Fitting a nanobody to a fructose transporter subunit

A methionine sits on a helix of the PTS fructose transporter subunit IIA from Coriobacteriales, offering a flexible, greasy side chain to anything that docks there. This protein is our target, and the binder is a nanobody. None of these nanobodies has been made or assayed, so every structure and every effect on binding is a prediction.

The target sequence: MRYLVMVSHGTLAPGLHSVLKMLGNDAPNILSTSLVDGMGADEYVENVKAMLAPVTADDEVVLLGDILGGSPLTNAMNTLAEKGLLAHTIAFGGMNLPMAMTAMMGLATMDLDSLRQMMLQEGKNGMSELVVPTDDADDEDDDI

The starting nanobody: EVQLVESGGGLVQAGGSLRLSCVASGITTNLKLAAWYRQPPGNERDWVATIGIHLTLYADSVKGRFTVSRDNAKNTLYLQMNSLEPEDTATYYCWDEKRGIWGQGTLVTVSS

Co-folded model of the target and the binder:
Amino acid sequence: MRYLVMVSHGTLAPGLHSVLKMLGNDAPNILSTSLVDGMGADEYVENVKAMLAPVTADDEVVLLGDILGGSPLTNAMNTLAEKGLLAHTIAFGGMNLPMAMTAMMGLATMDLDSLRQMMLQEGKNGMSELVVPTDDADDEDDDI
Amino acid sequence: EVQLVESGGGLVQAGGSLRLSCVASGITTNLKLAAWYRQPPGNERDWVATIGIHLTLYADSVKGRFTVSRDNAKNTLYLQMNSLEPEDTATYYCWDEKRGIWGQGTLVTVSS
Repeated sequence: MRYLVMVSHGTLAPGLHSVLKMLGNDAPNILSTSLVDGMGADEYVENVKAMLAPVTADDEVVLLGDILGGSPLTNAMNTLAEKGLLAHTIAFGGMNLPMAMTAMMGLATMDLDSLRQMMLQEGKNGMSELVVPTDDADDEDDDI
Repeated sequence: EVQLVESGGGLVQAGGSLRLSCVASGITTNLKLAAWYRQPPGNERDWVATIGIHLTLYADSVKGRFTVSRDNAKNTLYLQMNSLEPEDTATYYCWDEKRGIWGQGTLVTVSS
């Protein structure tokens, strides 16, 4: 089984998870949890352990965090290492919706190396400035 | 009740082309996340392609030969299959990820 796991400060991970449920379904292998304001590290780690309880050493994990090097991601990685899953995990910081949607779409069907590359590509491509045509635009500008 | 109906299957010679359709009925929203699968005779279903709102993913065995497209006005998903090979012989199914439903399938036979 392959899992998509999203972790964050605050409600970013649950927020992304809610959009994935809207576009897909409430799949049991798509998981999220938060380090919320006022939560201690021990409580967060216990929540991560509870969330990862169904994940076994034969499973694979795609782990998304809000910030690379942040404690939600670091503690989730430590928990996966304790479960013997480090070699079966790909992990990312800087998650956004295009990245998470790509992970969900390829979760069951793509090899991890290809999925990693596509997730990074789509996450970066999804960060684009919206350019609005000017008032003096001609046909050439409109045709693009 | 939501139903998916595939059509367009048939017999084709190797190197040929075929276009499959999947018409969704009984829904009020378009197929936002959908897929094509295929089941070769006597085998399990294999993933072919997945179309989402931002991109389309393809199995390695069909990249460059198959193309998925969508007509939202008709609530229809298409699979264009080019350069067909005997190994492409299968019953082809469409899948609605949101609703967890399969179509009935359409048989494609590729003769050598």

Residues are numbered sequentially along each chain, with no antibody numbering scheme. That methionine is the target's M105, and at the outset the binder's L33, L55 and L57 all rest against it. Each candidate adds one or two mutations to the parent sequence, meaning the best design so far.

What does I53V, in the binder's CDR2 loop, do? It is predicted to be neutral. Isoleucine lies against the target's L23 and M101, while valine, one carbon smaller, reaches only L23. The M101 contact seems dispensable at this position, and the parent sequence stays as it is.

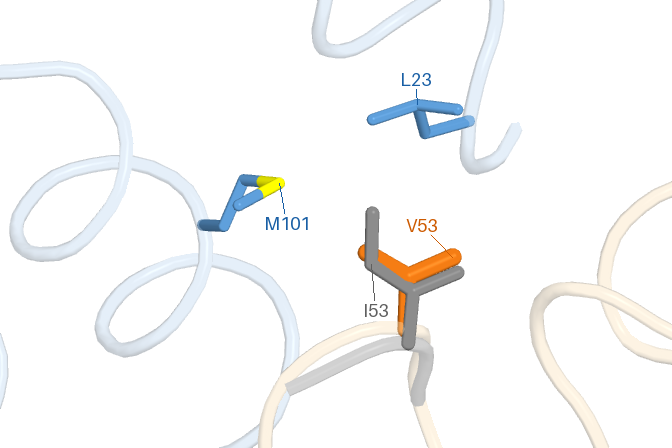
I53V beside target L23 and M101, with the old side chain in gray, the new one in orange and target residues in blue. In every panel, a dashed line is a polar contact in that particular model; the description keeps to bonds found in a majority of the models.

How do T50F and L57P, both in CDR2, fare together? The modelled interface deteriorates. T50 grazes the target's M105 and L57 leans on its M105 and M110, but the mutant cannot be placed reliably. A phenyl ring may crowd the site, or proline may distort the backbone. Neither is kept.

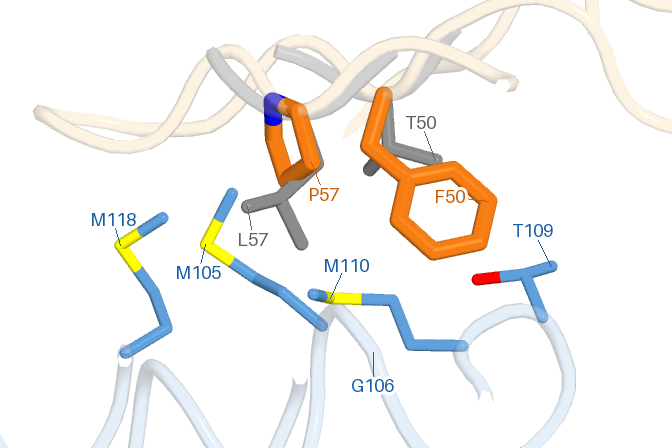
T50F and L57P laid onto the earlier design's pose, near target M105, T109, M110 and M118.

What about K32F in CDR1 with I51G in CDR2? The calculation strongly disfavors the pair. K32 only brushes the target's L23, as I51 does its M105, yet the candidate has no dependable binding pose. Losing the lysine could matter, and so could the loosening of CDR2 by glycine.

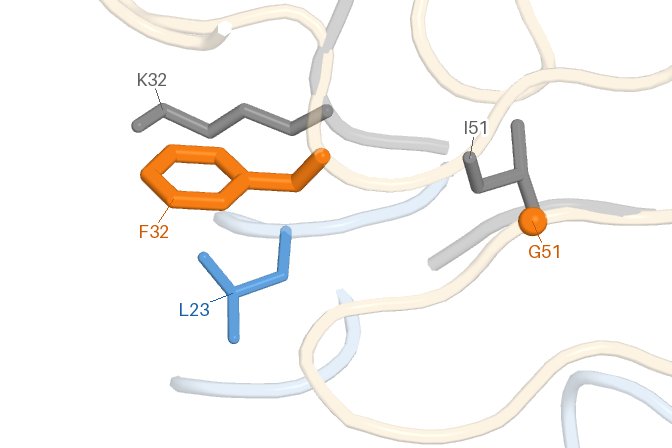
K32F and I51G, shown with target L23.

And H54E with T56S, both in CDR2? The modelled interface improves, and this becomes the parent sequence. H54 contacts the target's M101 and E122 and hydrogen bonds to its T102, whereas E54 merely skims M101. S56 lightly meets target M105, where T56 has no steady partner. Elsewhere, binder I53, L55 and L57 lose target M101, E122 and M110 respectively, but binder K32 settles against target G24 and hydrogen bonds to the backbone of M22 and G24. The nanobody appears to reseat itself, and the new bonds may outweigh the losses.

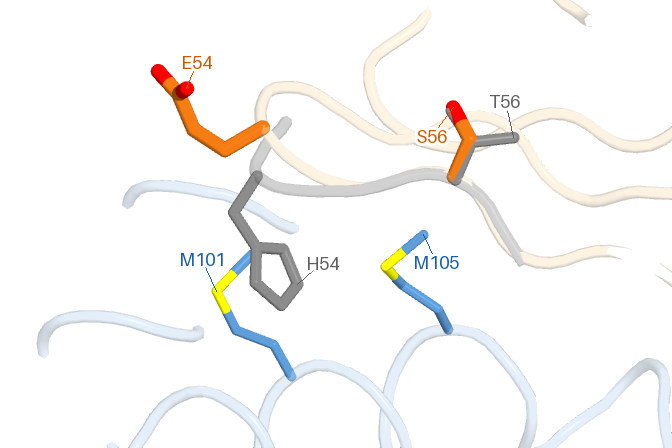
H54E and T56S near target M101 and M105, with the old binder laid onto the new pose.

What happens with L55M, between those two positions? It is predicted to boost binding and is carried forward. Leucine touches only the target's M105, while methionine also reaches M101 and E122. Its longer, unbranched chain probably follows this methionine-rich surface more easily than a forked leucine can.

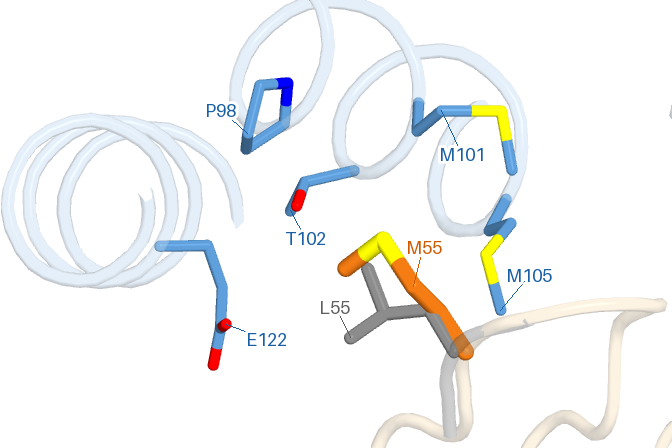
L55M among target P98, M101, T102, M105 and E122.

How does CDR2 respond to G52Y with S56N? This candidate is far inferior by the score. G52 and S56 both sit at the fringe of the target's M105, and after the change no trustworthy pose emerges. Tyrosine may not fit where glycine does, though the asparagine could contribute too.

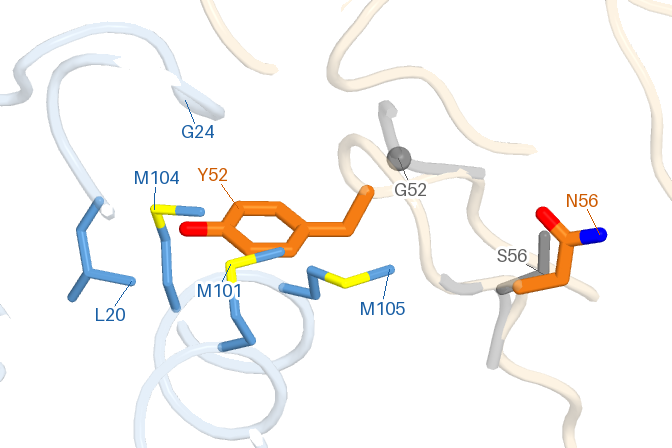
G52Y and S56N laid onto the earlier design's pose, near target G24, M101, M104 and M105.

What does G52V do alone? It is predicted to be strongly deleterious. Glycine's light contact with target M105 again gives way to an uncertain placement. With both valine and tyrosine faring badly, position 52 probably lacks room for a side chain or needs a backbone shape that glycine adopts most easily.

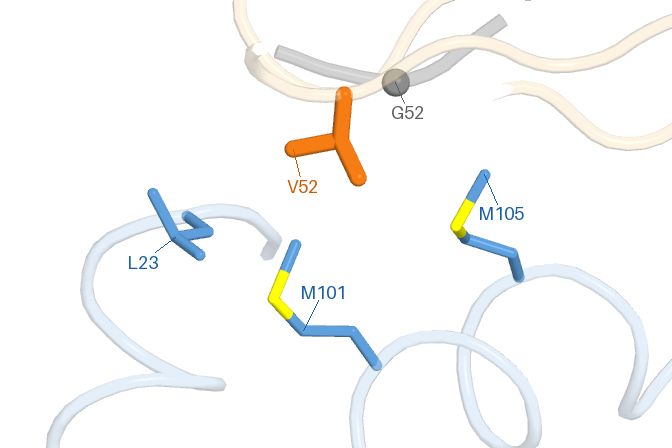
G52V with target L23, M101 and M105.

Where do K32T in CDR1 and T50Q in CDR2 lead? The modelled interface deteriorates sharply. In the parent sequence, K32 hydrogen bonds to the target backbone at M22 and G24, and T50 now presses on target M105. The mutant's pose is unresolved. Threonine is probably too short to replace lysine's bonds, and glutamine may fit poorly against the methionine.

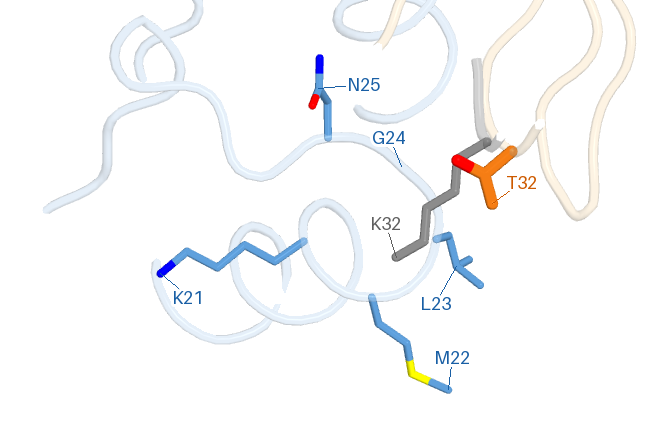
K32T beside the target stretch from K21 to N25.

What if I53V returns alongside E97T in CDR3? The combination is predicted to diminish binding greatly. V53 keeps isoleucine's contact with target L23, but T97 loses glutamate's hydrogen bond to target N25 and finds no steady replacement. Since I53V is neutral in the starting design, E97T is the likelier cause.

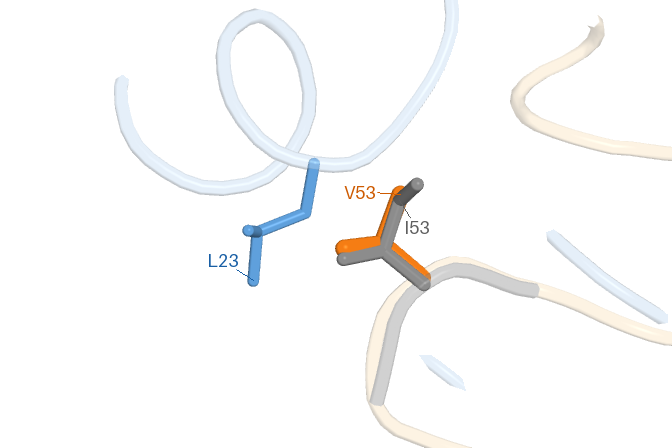
I53V next to target L23.

How about L33S in CDR1 with L57P in CDR2? The pair is heavily disfavored by the calculation. By now L33 rests on the target's M104, and L57 spans its T102, M105 and M118. Without these leucines, the model cannot settle on a docking arrangement. Lost hydrophobic packing is a plausible reason, perhaps compounded by proline's rigid backbone.

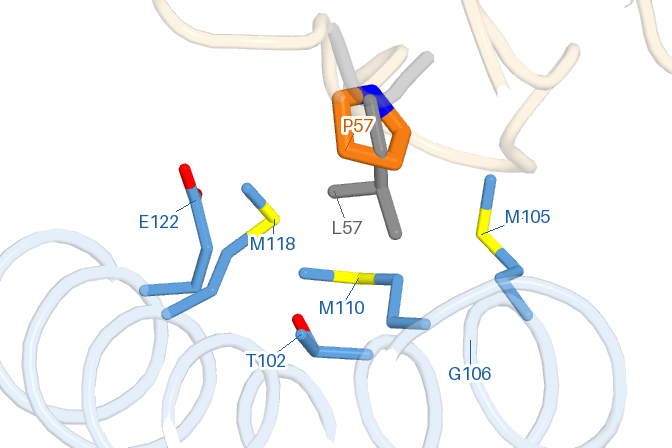
L57P laid onto the earlier design's pose, near target T102, M105, M118 and E122.

What comes of T29D in CDR1? The modelled interface is essentially unchanged. Neither threonine nor aspartate makes lasting contact with the target, so the added negative charge seems to lie outside the site. The parent sequence keeps T29.

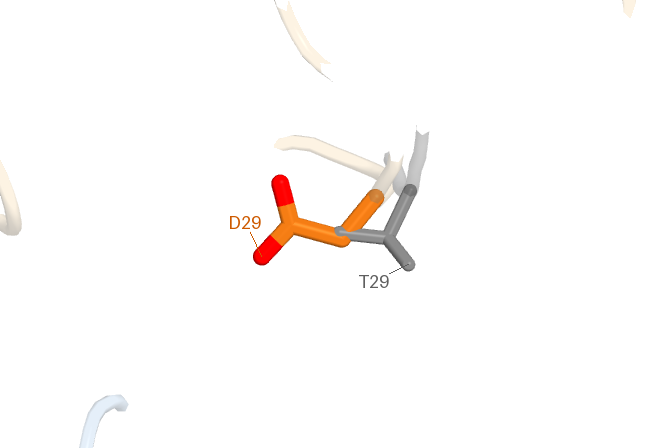
T29D, with no target residue close enough to draw.

And N30G, one position along? By the score it is level with the parent sequence, and it is not adopted. Asparagine has no steady partner on the target and neither has glycine, which suggests that this side chain adds little.

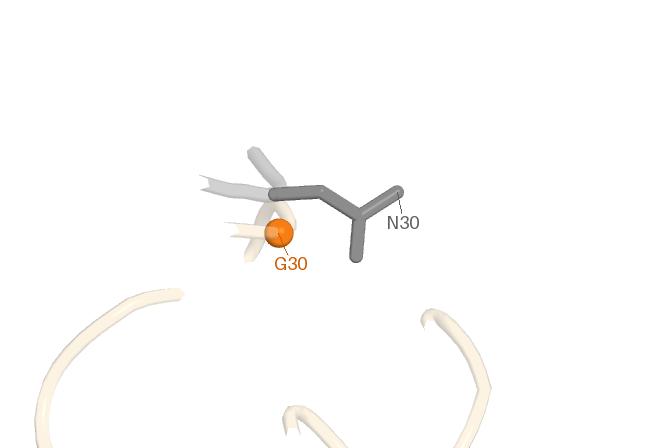
N30G, with no target residue within drawing range.

What do L33I in CDR1 and G100D in CDR3 do together? They are predicted to be beneficial, and both join the parent sequence. I33 lies against target M104 just as leucine does, and position 100 has no stable target contact before or after. The contacts do not explain the gain, and neither mutation can take the credit alone.

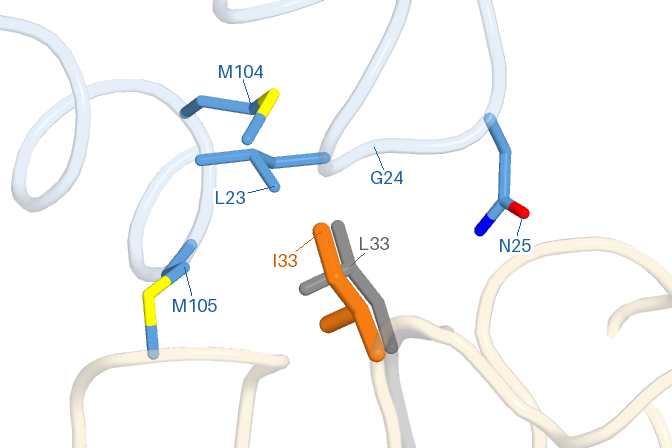
L33I with target L23, G24, N25, M104 and M105.

How does Y58A in CDR2 fare with E97M in CDR3? The candidate is inferior by the score. Position 58 skims the target's M118 either way. M97 gives up the hydrogen bond to target N25 and only brushes N25 and M104, so a nonpolar chain may be a poor substitute for the carboxylate.

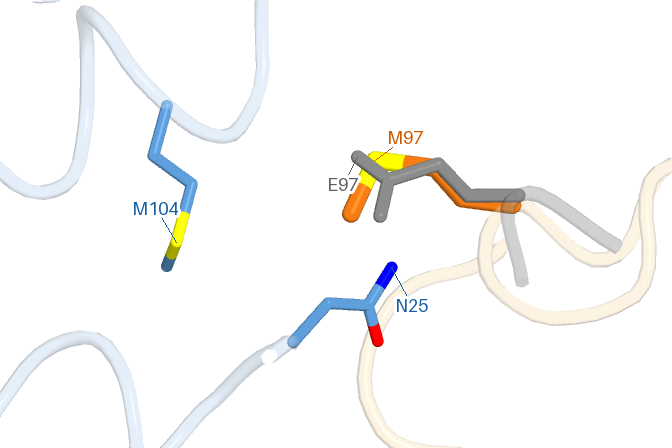
E97M near target N25 and M104.

What about I33E in CDR1 with Y58F in CDR2? The modelled interface deteriorates markedly. Residue 33 shifts from target M104 to M105, while F58 keeps a faint touch on target M118. The binder's W95 also loses its packing against target T109, and its E97 loses the bond to N25. A charge among the methionines may push the nanobody out of position.

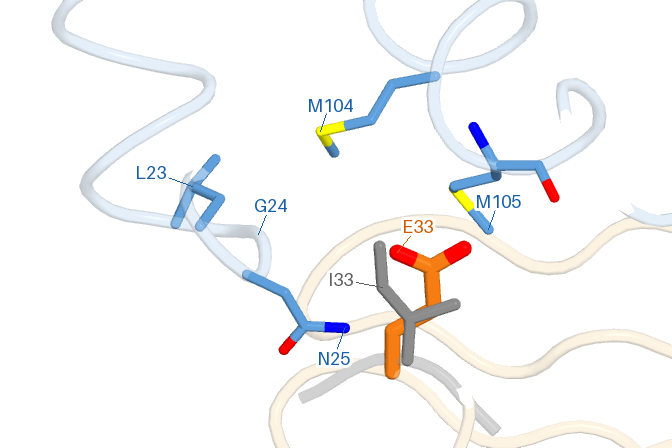
I33E with target L23, G24, N25, M104 and M105.

What does E97H do by itself in CDR3? It is predicted to diminish binding severely. Histidine hydrogen bonds to target N25 just as glutamate does, so the contacts do not account for the drop. Taken with the threonine and methionine candidates, this suggests that glutamate's charge or geometry matters beyond the bond itself.

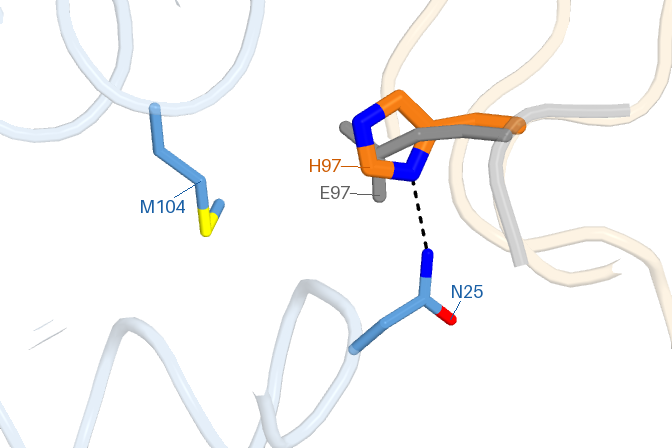
E97H near target N25 and M104.

Where do A34M in CDR1 and E54D in CDR2 take the design? The calculation disfavors them. Residue 34 has no steady target contact in either form, and the shorter D54 loses the slight touch that E54 now makes on target L23. So small a change explains little, and methionine might instead disturb the nanobody's own packing.

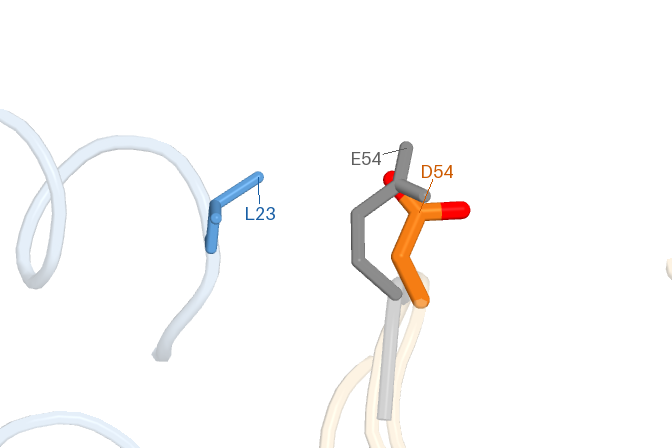
E54D beside target L23.

What is the effect of Y58L in CDR2? It is predicted to be neutral, and the parent sequence stands. Leucine grazes target M118 as tyrosine does, although binder W95 loses its contact with target T109. The aromatic ring seems unnecessary, which points toward E97M and I33E as the main liabilities in the earlier pairs.

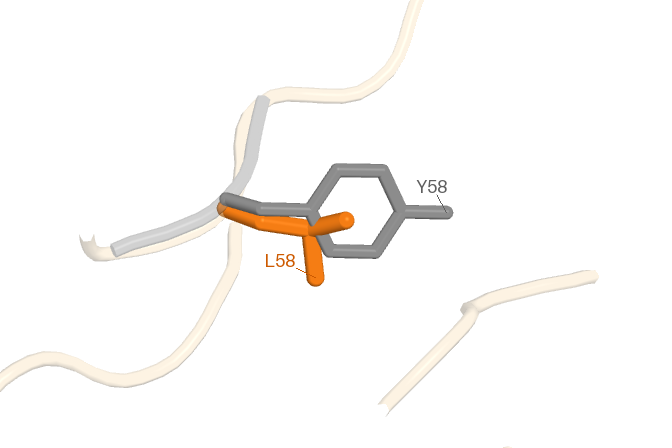
Y58L, with no target residue near enough to show.

The best design overall carries L33I, H54E, L55M, T56S and G100D. It is far superior to the starting nanobody by the score, and its interface is predicted with confidence.

Its sequence: EVQLVESGGGLVQAGGSLRLSCVASGITTNLKIAAWYRQPPGNERDWVATIGIEMSLYADSVKGRFTVSRDNAKNTLYLQMNSLEPEDTATYYCWDEKRDIWGQGTLVTVSS

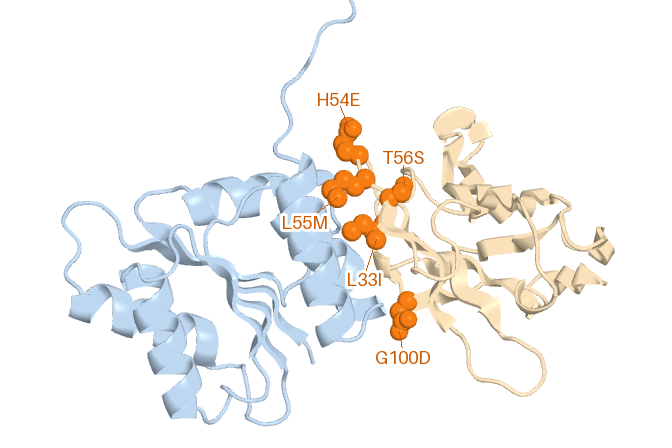
The whole final complex, with the target in pale blue, the binder in pale orange and side chains that differ from the start as orange spheres.

So what does this target want from a binder? The predictions favor a largely hydrophobic cover over its methionine-rich helices. The clearest single gain is a flexible methionine at binder position 55, reaching target M101, M105 and E122. Around it, binder T50 and L57 share target M105, while the aliphatic I33 and I53 meet target M104 and L23 respectively. The binder's aromatic Y37, W47 and W95 gather on target T109, though no candidate varies them.

At the polar edge of the site, the predictions favor a lysine at binder position 32, bonding to the target backbone at M22 and G24, and a glutamate at 97, bonding to target N25 with binder K98 alongside. They also favor glycine at 52 and two pairs whose members are not tested separately, E54 with S56 and I33 with D100. Positions 29, 30 and 58 each tolerate the single mutation tried there.

The clearest things to avoid, by these calculations, are a bulky side chain at binder position 52 and replacement of E97. Paired mutations also warn, less directly, against proline at 57, a polar or charged residue at 33, larger residues at 50 and the loss of K32.